# Side-chain replacements at a nanobody's interface with a Desulfovibrionaceae protein

The target is a Desulfovibrionaceae protein designated NA, or possibly one domain of it.

Target sequence: MEISGQLEIGYQDDQGCFHKTFTMRLATLEDIEKAIEAAGIGASTARIRRYEWARTLTQLGSFKDEAITPEMLATLASTEFGILEDAQETLRGKLKAVSNASKNTEC

Starting nanobody sequence: QLQLVESGGGLVQPGGSLRLSCEASGFTFSNYSMYWYRQAPGKQRELVAFIAADGSTGYADSVKGRFTISRDNAKNTVYLQMNSLRPEDTAIYYCAKKIYDYGGSTEYWGKGTPVTVSS

The predicted pose of the binder on its target:
């Protein structure tokens, strides 16, 4: 399950183009563990969240999957945090609704 | 500053329809999800519907098939079309938006628009 959205300013690439569109999947426990490990000992919540998003963003402009790095996300304007967090929370809400609906049809 | 202004509430008979509007300002509307909540007297506020930035939607089971959420990004407005209204839909309806930052989240609510469904 994925959600799409648009950044306000976006990522500016080496050619000066701005990449604003994104697609995100929900993080798994493994994604969180890997993000914490990669962020390093004593990493701030902000750093860990950036590493987590680098794993869960499946598209940012023309970049896909592993091409989306924590270093790229480090260059985003600070106001983009709220947009990415909103997308993640909305996606979590969509999954919760799907889970609740299947209660009556579950195996 | 962020503002949310609901309108369109009123008194309606069971089976009737209303369209609520929420005009938003003070943020980049098209980048964010928008939410409708309601609160009946003596009850907790409950989620009614949401619409994400990509246009995807979700509904509470109690309103699914009867209510439709939509948005007009050019007008910074989110709508709730309420059809086949029932007395249990009686509540104050609120438009809502969460702002996230590194210190947590802040919820912003409109003043609400009251809806009464009775014969």
């Amino acid at each position: 399950m994925e959600i799409s959205g648009q950044l306000e300013i976006g990522y500016q690439d080496d050619q000066g183009c701005f990449h604003k569109t994104f697609t995100m999947r929900l993080a798994t426990l493994e994604d969180i563990e890997k993000a914490i490990e990669a962020a390093g000992i004593g990493a701030s919540t902000a750093r860990i969240r950036r590493y987590e998003w680098a794993r869960t963003l499946t598209q940012l402009g023309s970049f896909k999957d592993e091409a989306i790095t924590p270093e790229m996300l480090a260059t985003l304007a600070s106001t983009e945090f709220g947009i990415l967090e909103d997308a993640q929370e909305t996606l979590r809400g969509k999954l919760k609704a799907v889970s609740n609906a299947s209660k009556n049809t579950e195996c | 500053q962020l503002q949310l202004v609901e309108s369109g509430g009123g008194l309606v008979q069971p089976g009737g329809s209303l369209r609520l509007s929420c005009e938003a300002s003070g943020f980049t509307f098209s980048n964010y999800s928008m939410y409708w909540y309601r609160q009946a007297p003596g009850k907790q506020r409950e989620l009614v519907a949401f619409i994400a930035a990509d246009g995807s939607t979700g509904y509470a089971d109690s309103v699914k098939g009867r209510f439709t959420i939509s948005r007009d990004n050019a007008k910074n407005t989110v709508y709730l079309q309420m059809n086949s209204l029932r007395p249990e839909d009686t509540a104050i309806y609120y438009c809502a938006k969460k702002i996230y930052d590194y210190g947590g989240s802040t919820e912003y609510w409109g003043k609400g628009t009251p809806v009464t469904v009775s014969s």

All structures and binding effects described here are computed predictions, not experimental measurements.

## CDR1 and CDR2 against the target's strand and helix

A52T, in the nanobody's CDR2, is computed to be unfavorable. A52 lightly touches target I3 and T90, and the mutant has no reliable pose. A branched threonine may be too large for this gap.

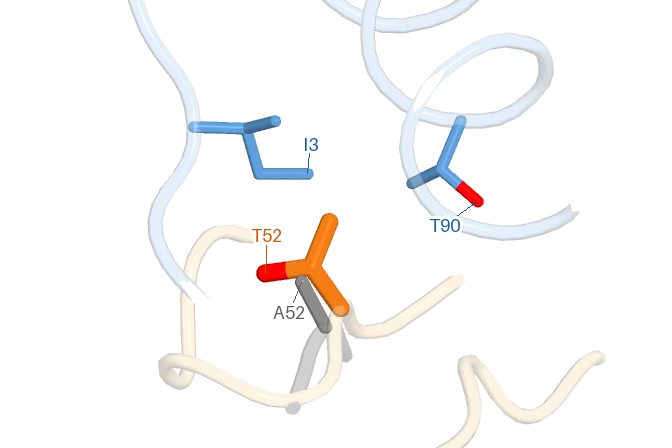
A52T beside target I3 and T90, with the old side chain gray, the new one orange and target residues blue. Dashes in these pictures mark polar contacts in a single prediction; only those that persist from model to model count as bonds in the text.

In CDR1, Y32R is computed to be unfavorable. Y32 rests against target I83 and D86, while the arginine mutant cannot be placed with confidence. Arginine could in principle pair with the aspartate, but the flat ring probably suits this helical surface better.

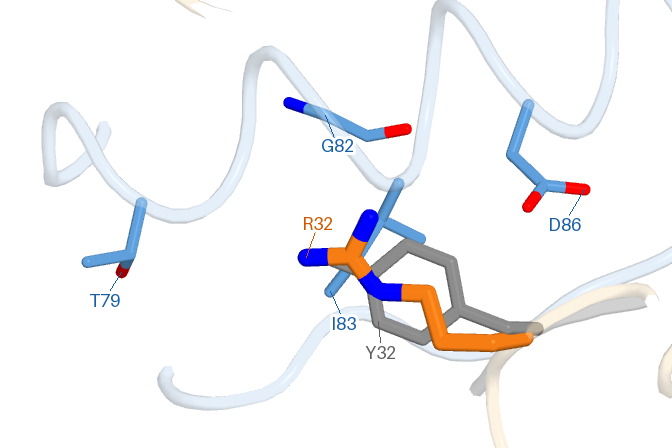
Y32R with target G82, I83 and D86.

The computed effect of D54Y, in CDR2, is unfavorable. D54 packs against target S4 and hydrogen-bonds to its backbone. The mutant's pose is uncertain, but a bulky ring seems unlikely to reproduce that close approach to the strand.

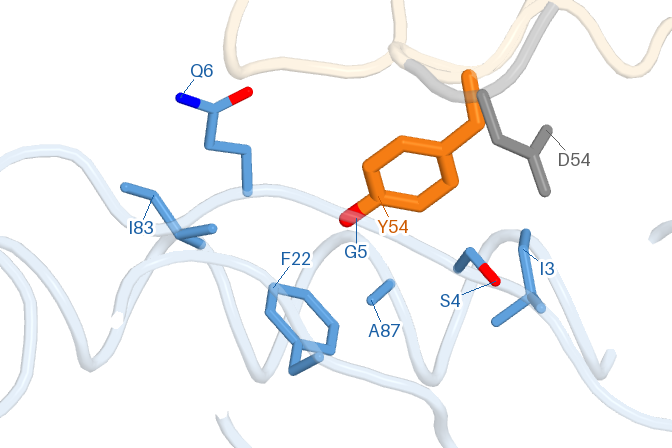
D54Y near target I3, S4, G5 and Q6.

## CDR3 and the acidic face of the helix

Together, the CDR3 replacements Y100P+D101S are computed to be unfavorable. Y100 lies across target E85, D86 and E89, and D101 grazes target F81. No dependable pose emerges for the mutant. Proline removes the aromatic ring and restricts the backbone, though either replacement could be responsible.

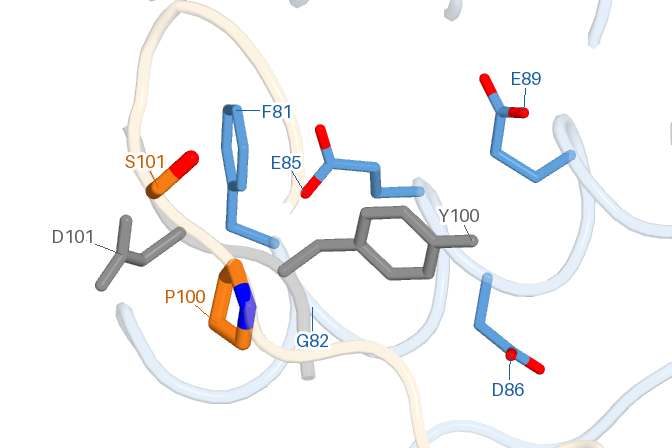
Y100P+D101S with target F81, E85, D86 and E89.

Y100Q alone is computed to be unfavorable. The tyrosine's packing on those three acidic residues gives way to an uncertain pose. Glutamine can still form hydrogen bonds, so the missing ring is a plausible cause.

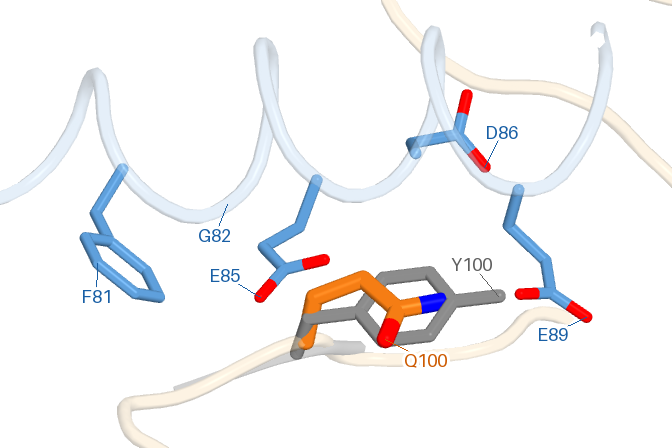
Y100Q facing target E85, D86 and E89.

For K98F, also in CDR3, the computed effect is unfavorable. K98 only brushes target D86, and the mutant's contacts cannot be assigned. A positive charge may help near this acidic surface even without close contact. The starting nanobody remains the parent sequence.

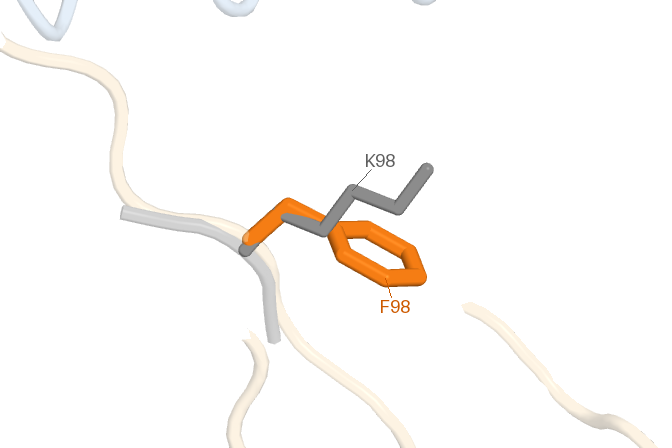
K98F, with no target residue near enough to be drawn.

## The contact loops, from target E8 to F81

T28P, in CDR1, is computed to be favorable and enters the parent sequence. The threonine's hydrogen bond to target E8, a loop residue, is exchanged for proline packing on the same residue. Proline may also stiffen CDR1 in a suitable shape.

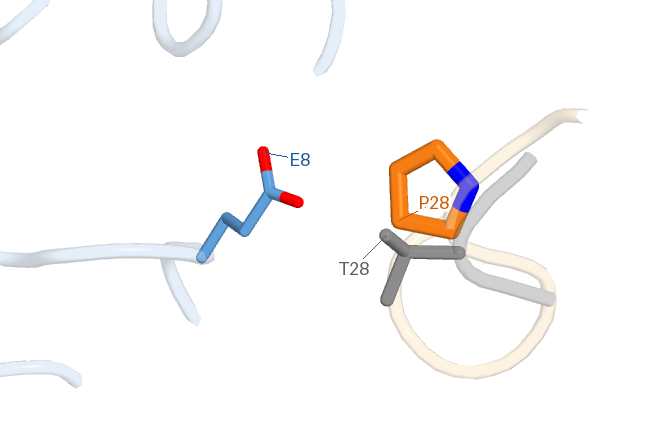
T28P next to target E8.

Spanning CDR1 and CDR3, N31F+Y100H+Y102F is computed to be favorable, and all three replacements are carried forward. F31 loses the asparagine's hydrogen bond to the target Q6 backbone but spreads over target Q6, L7, E8 and I83. H100 keeps the tyrosine's packing and adds a hydrogen bond to target D86, while F102 stays on target A46 and F81.

Elsewhere, nanobody K98 gains packing on target E89, P28 loses its packing on target E8, and K97 loses a salt bridge to target D86. No single replacement can take the credit.

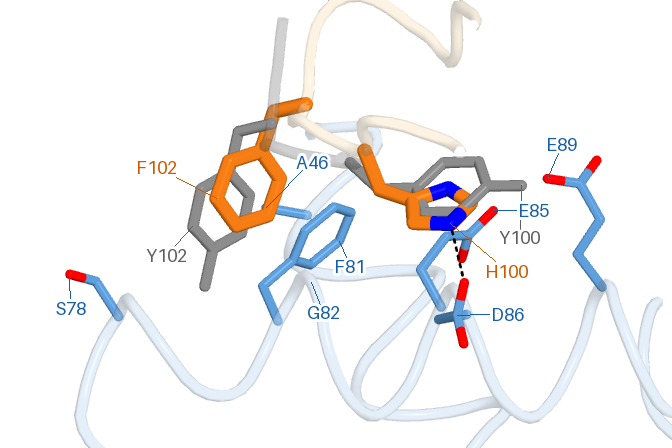
Y100H+Y102F with target A46, F81, E85, D86 and E89.

The reversal H100Y is computed to be about neutral, so the parent sequence keeps H100. Here both rings pack on target E85, D86 and E89 and hydrogen-bond to D86, suggesting that either polar aromatic residue can serve.

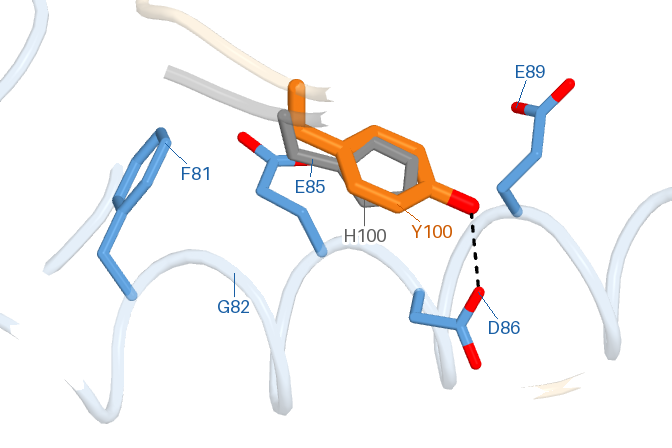
H100Y against target E85, D86 and E89.

F31M+F102N is computed to be strongly unfavorable. M31 retains target L7, E8 and I83 but loses Q6. N102 loses target A46 and only skims F81. The lost aromatic packing at 102 is a likely cause, although the two effects are not separated.

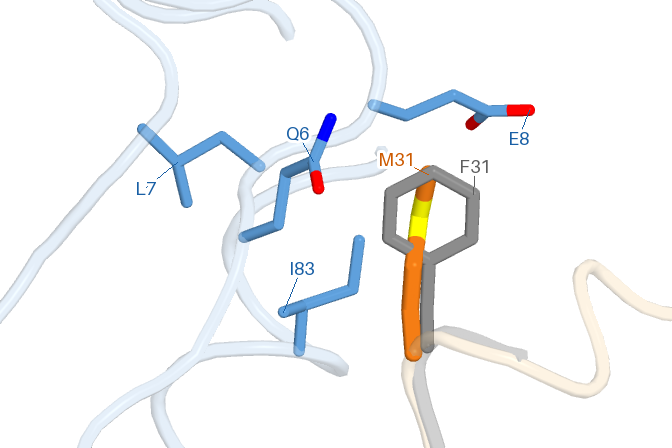
F31M with target Q6, L7, E8 and I83.

In CDR2, the computed effect of D54T is strongly unfavorable. The parent sequence's hydrogen bond to the target S4 backbone gives way to an unreliable pose. Threonine is small and polar too, so the aspartate's particular shape or charge appears to matter.

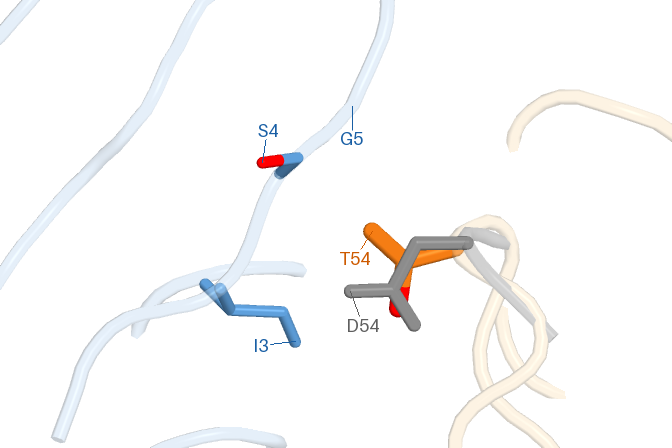
D54T laid onto the parent sequence's pose, near target I3, S4 and G5.

F31W is computed to be highly unfavorable. F31 fits against target Q6, L7, E8 and I83, whereas the tryptophan mutant finds no convincing placement. Its larger double ring may exceed the available room.

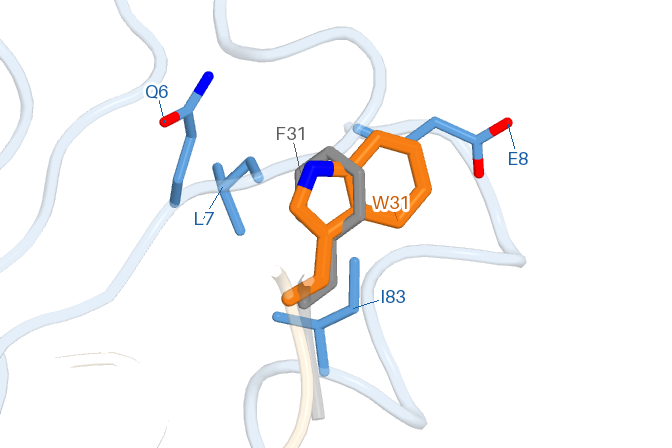
F31W beside target Q6, L7, E8 and I83.

The triple mutant D54E+S56D+F102P is computed to be strongly unfavorable. It alters three contacts: D54 with target S4, the CDR2 hydrogen bond from S56 to target K94, and F102 with target A46 and F81. Glutamate may overreach and proline may distort CDR3, but without a trustworthy pose the cause stays open.

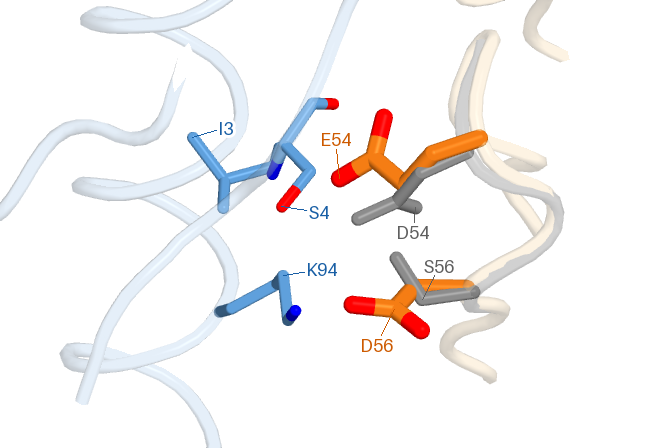
D54E+S56D laid onto the parent sequence's pose, with target I3, S4 and K94.

With one replacement in each CDR, Y35L+D54M+D101Y is computed to be very unfavorable. It removes the groups through which Y35 hydrogen-bonds to target T90 and D54 to target S4, and adds bulk where D101 grazes target F81. The new contacts are uncertain, as is each replacement's share of the effect.

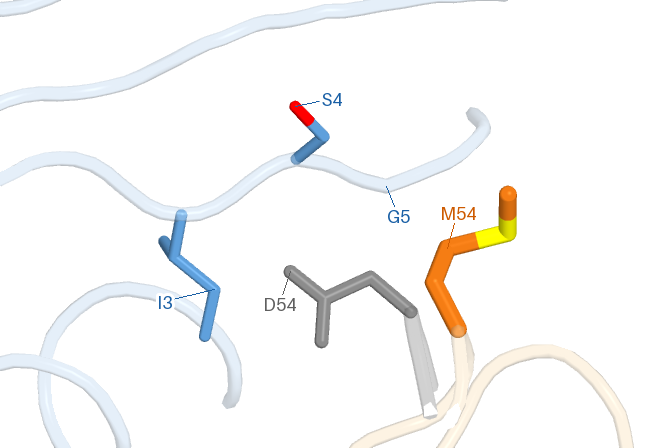
D54M laid onto the parent sequence's pose, beside target I3, S4 and G5.

F102Y is computed to be essentially neutral, and the parent sequence stays unchanged. Both rings pack on target A46 and F81, so this hydrophobic patch seems indifferent to the hydroxyl.

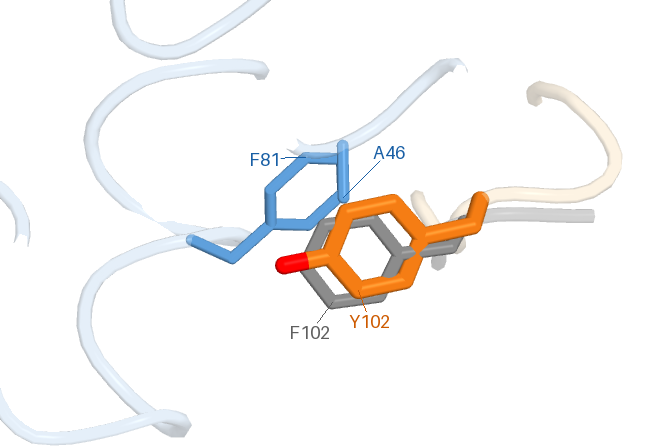
F102Y against target A46 and F81.

## CDR1 around target Q6 and I83

For Y32H, the computed effect is strongly unfavorable. Y32 covers target G82, I83 and D86, but H32 reaches only I83. In CDR3, K98 also loses its packing on target E89, and H100 its hydrogen bond to target D86. The larger ring may therefore help seat both loops on the helix.

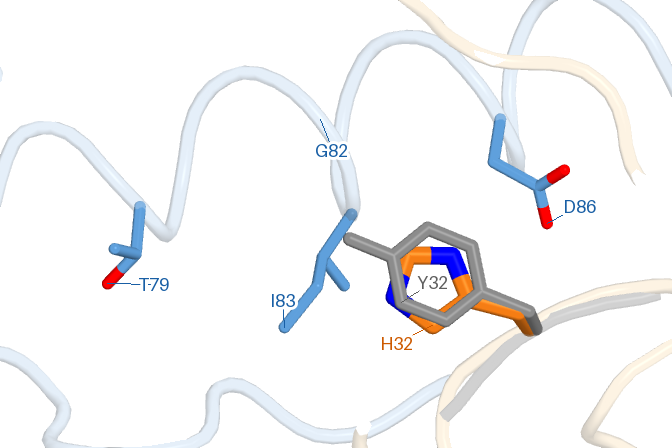
Y32H with target G82, I83 and D86.

F31N+F102Y is computed to be favorable and becomes the parent sequence. N31 trades broad packing for a hydrogen bond to the target Q6 backbone while still touching target I83. Y102 keeps the contacts with target A46 and F81, and P28 regains its packing on target E8. Because F102Y alone is neutral, F31N probably supplies the gain.

Of the earlier N31F+Y100H+Y102F, only H100 now remains, even though reversing it is neutral alongside F31 and F102. The contacts do not fully explain this, and the effects may depend on one another.

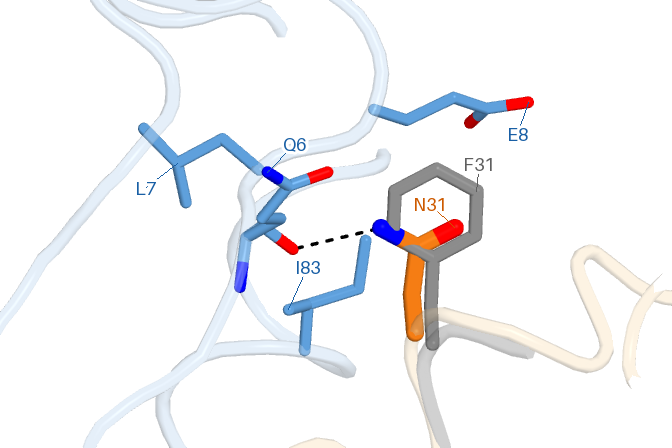
F31N near target Q6, L7, E8 and I83.

N31S is computed to be favorable and is kept. Like asparagine, serine hydrogen-bonds to the target Q6 backbone and packs on target I83. These unchanged contacts do not explain the gain, though a shorter side chain might make the bond with less strain.

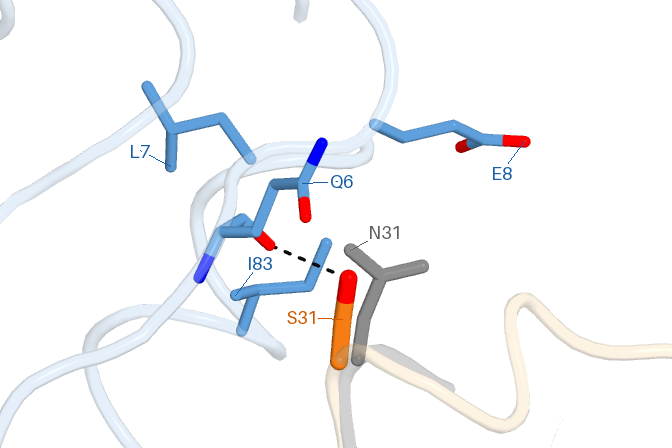
N31S beside target Q6, L7, E8 and I83.

## The whole interface

The best design overall carries T28P+N31S+Y100H. It is computed to be far more favorable than the starting nanobody, and its interface is predicted with confidence.

Final sequence: QLQLVESGGGLVQPGGSLRLSCEASGFPFSSYSMYWYRQAPGKQRELVAFIAADGSTGYADSVKGRFTISRDNAKNTVYLQMNSLRPEDTAIYYCAKKIHDYGGSTEYWGKGTPVTVSS

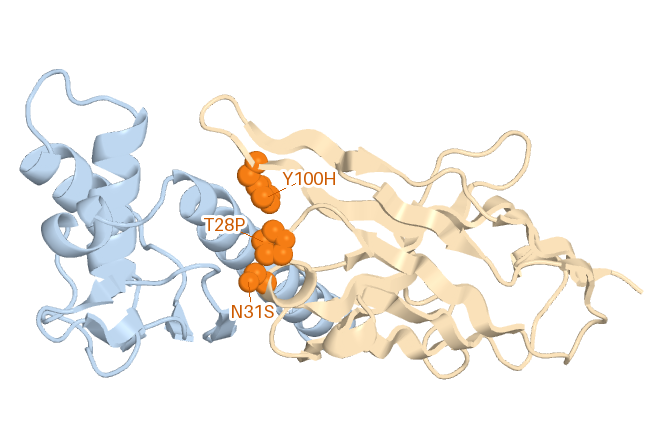
The final complex, with the target pale blue, the nanobody pale orange and the side chains of T28P+N31S+Y100H as orange spheres.

Along the target helix, the predictions favor tyrosine at nanobody position 32, covering target G82, I83 and D86, and histidine or tyrosine at 100, against target E85, D86 and E89. They also favor phenylalanine or tyrosine at 102, on target A46 and F81, and keeping K98, which ends in a salt bridge with target E89. Nanobody S33 hydrogen-bonds to target D86 and T90, F50 packs on target T90 and K94, and S56 hydrogen-bonds to target K94, though none of these three is varied alone.

Along the target strand and its adjoining loop, the predictions favor compact nanobody residues: proline at 28 against target E8, alanine at 52, and serine at 31 and aspartate at 54 for hydrogen bonds to the target backbone. They weigh against tryptophan at 31, threonine at 52, replacing Y32 or D54, and giving up the aromatic rings at 100 and 102.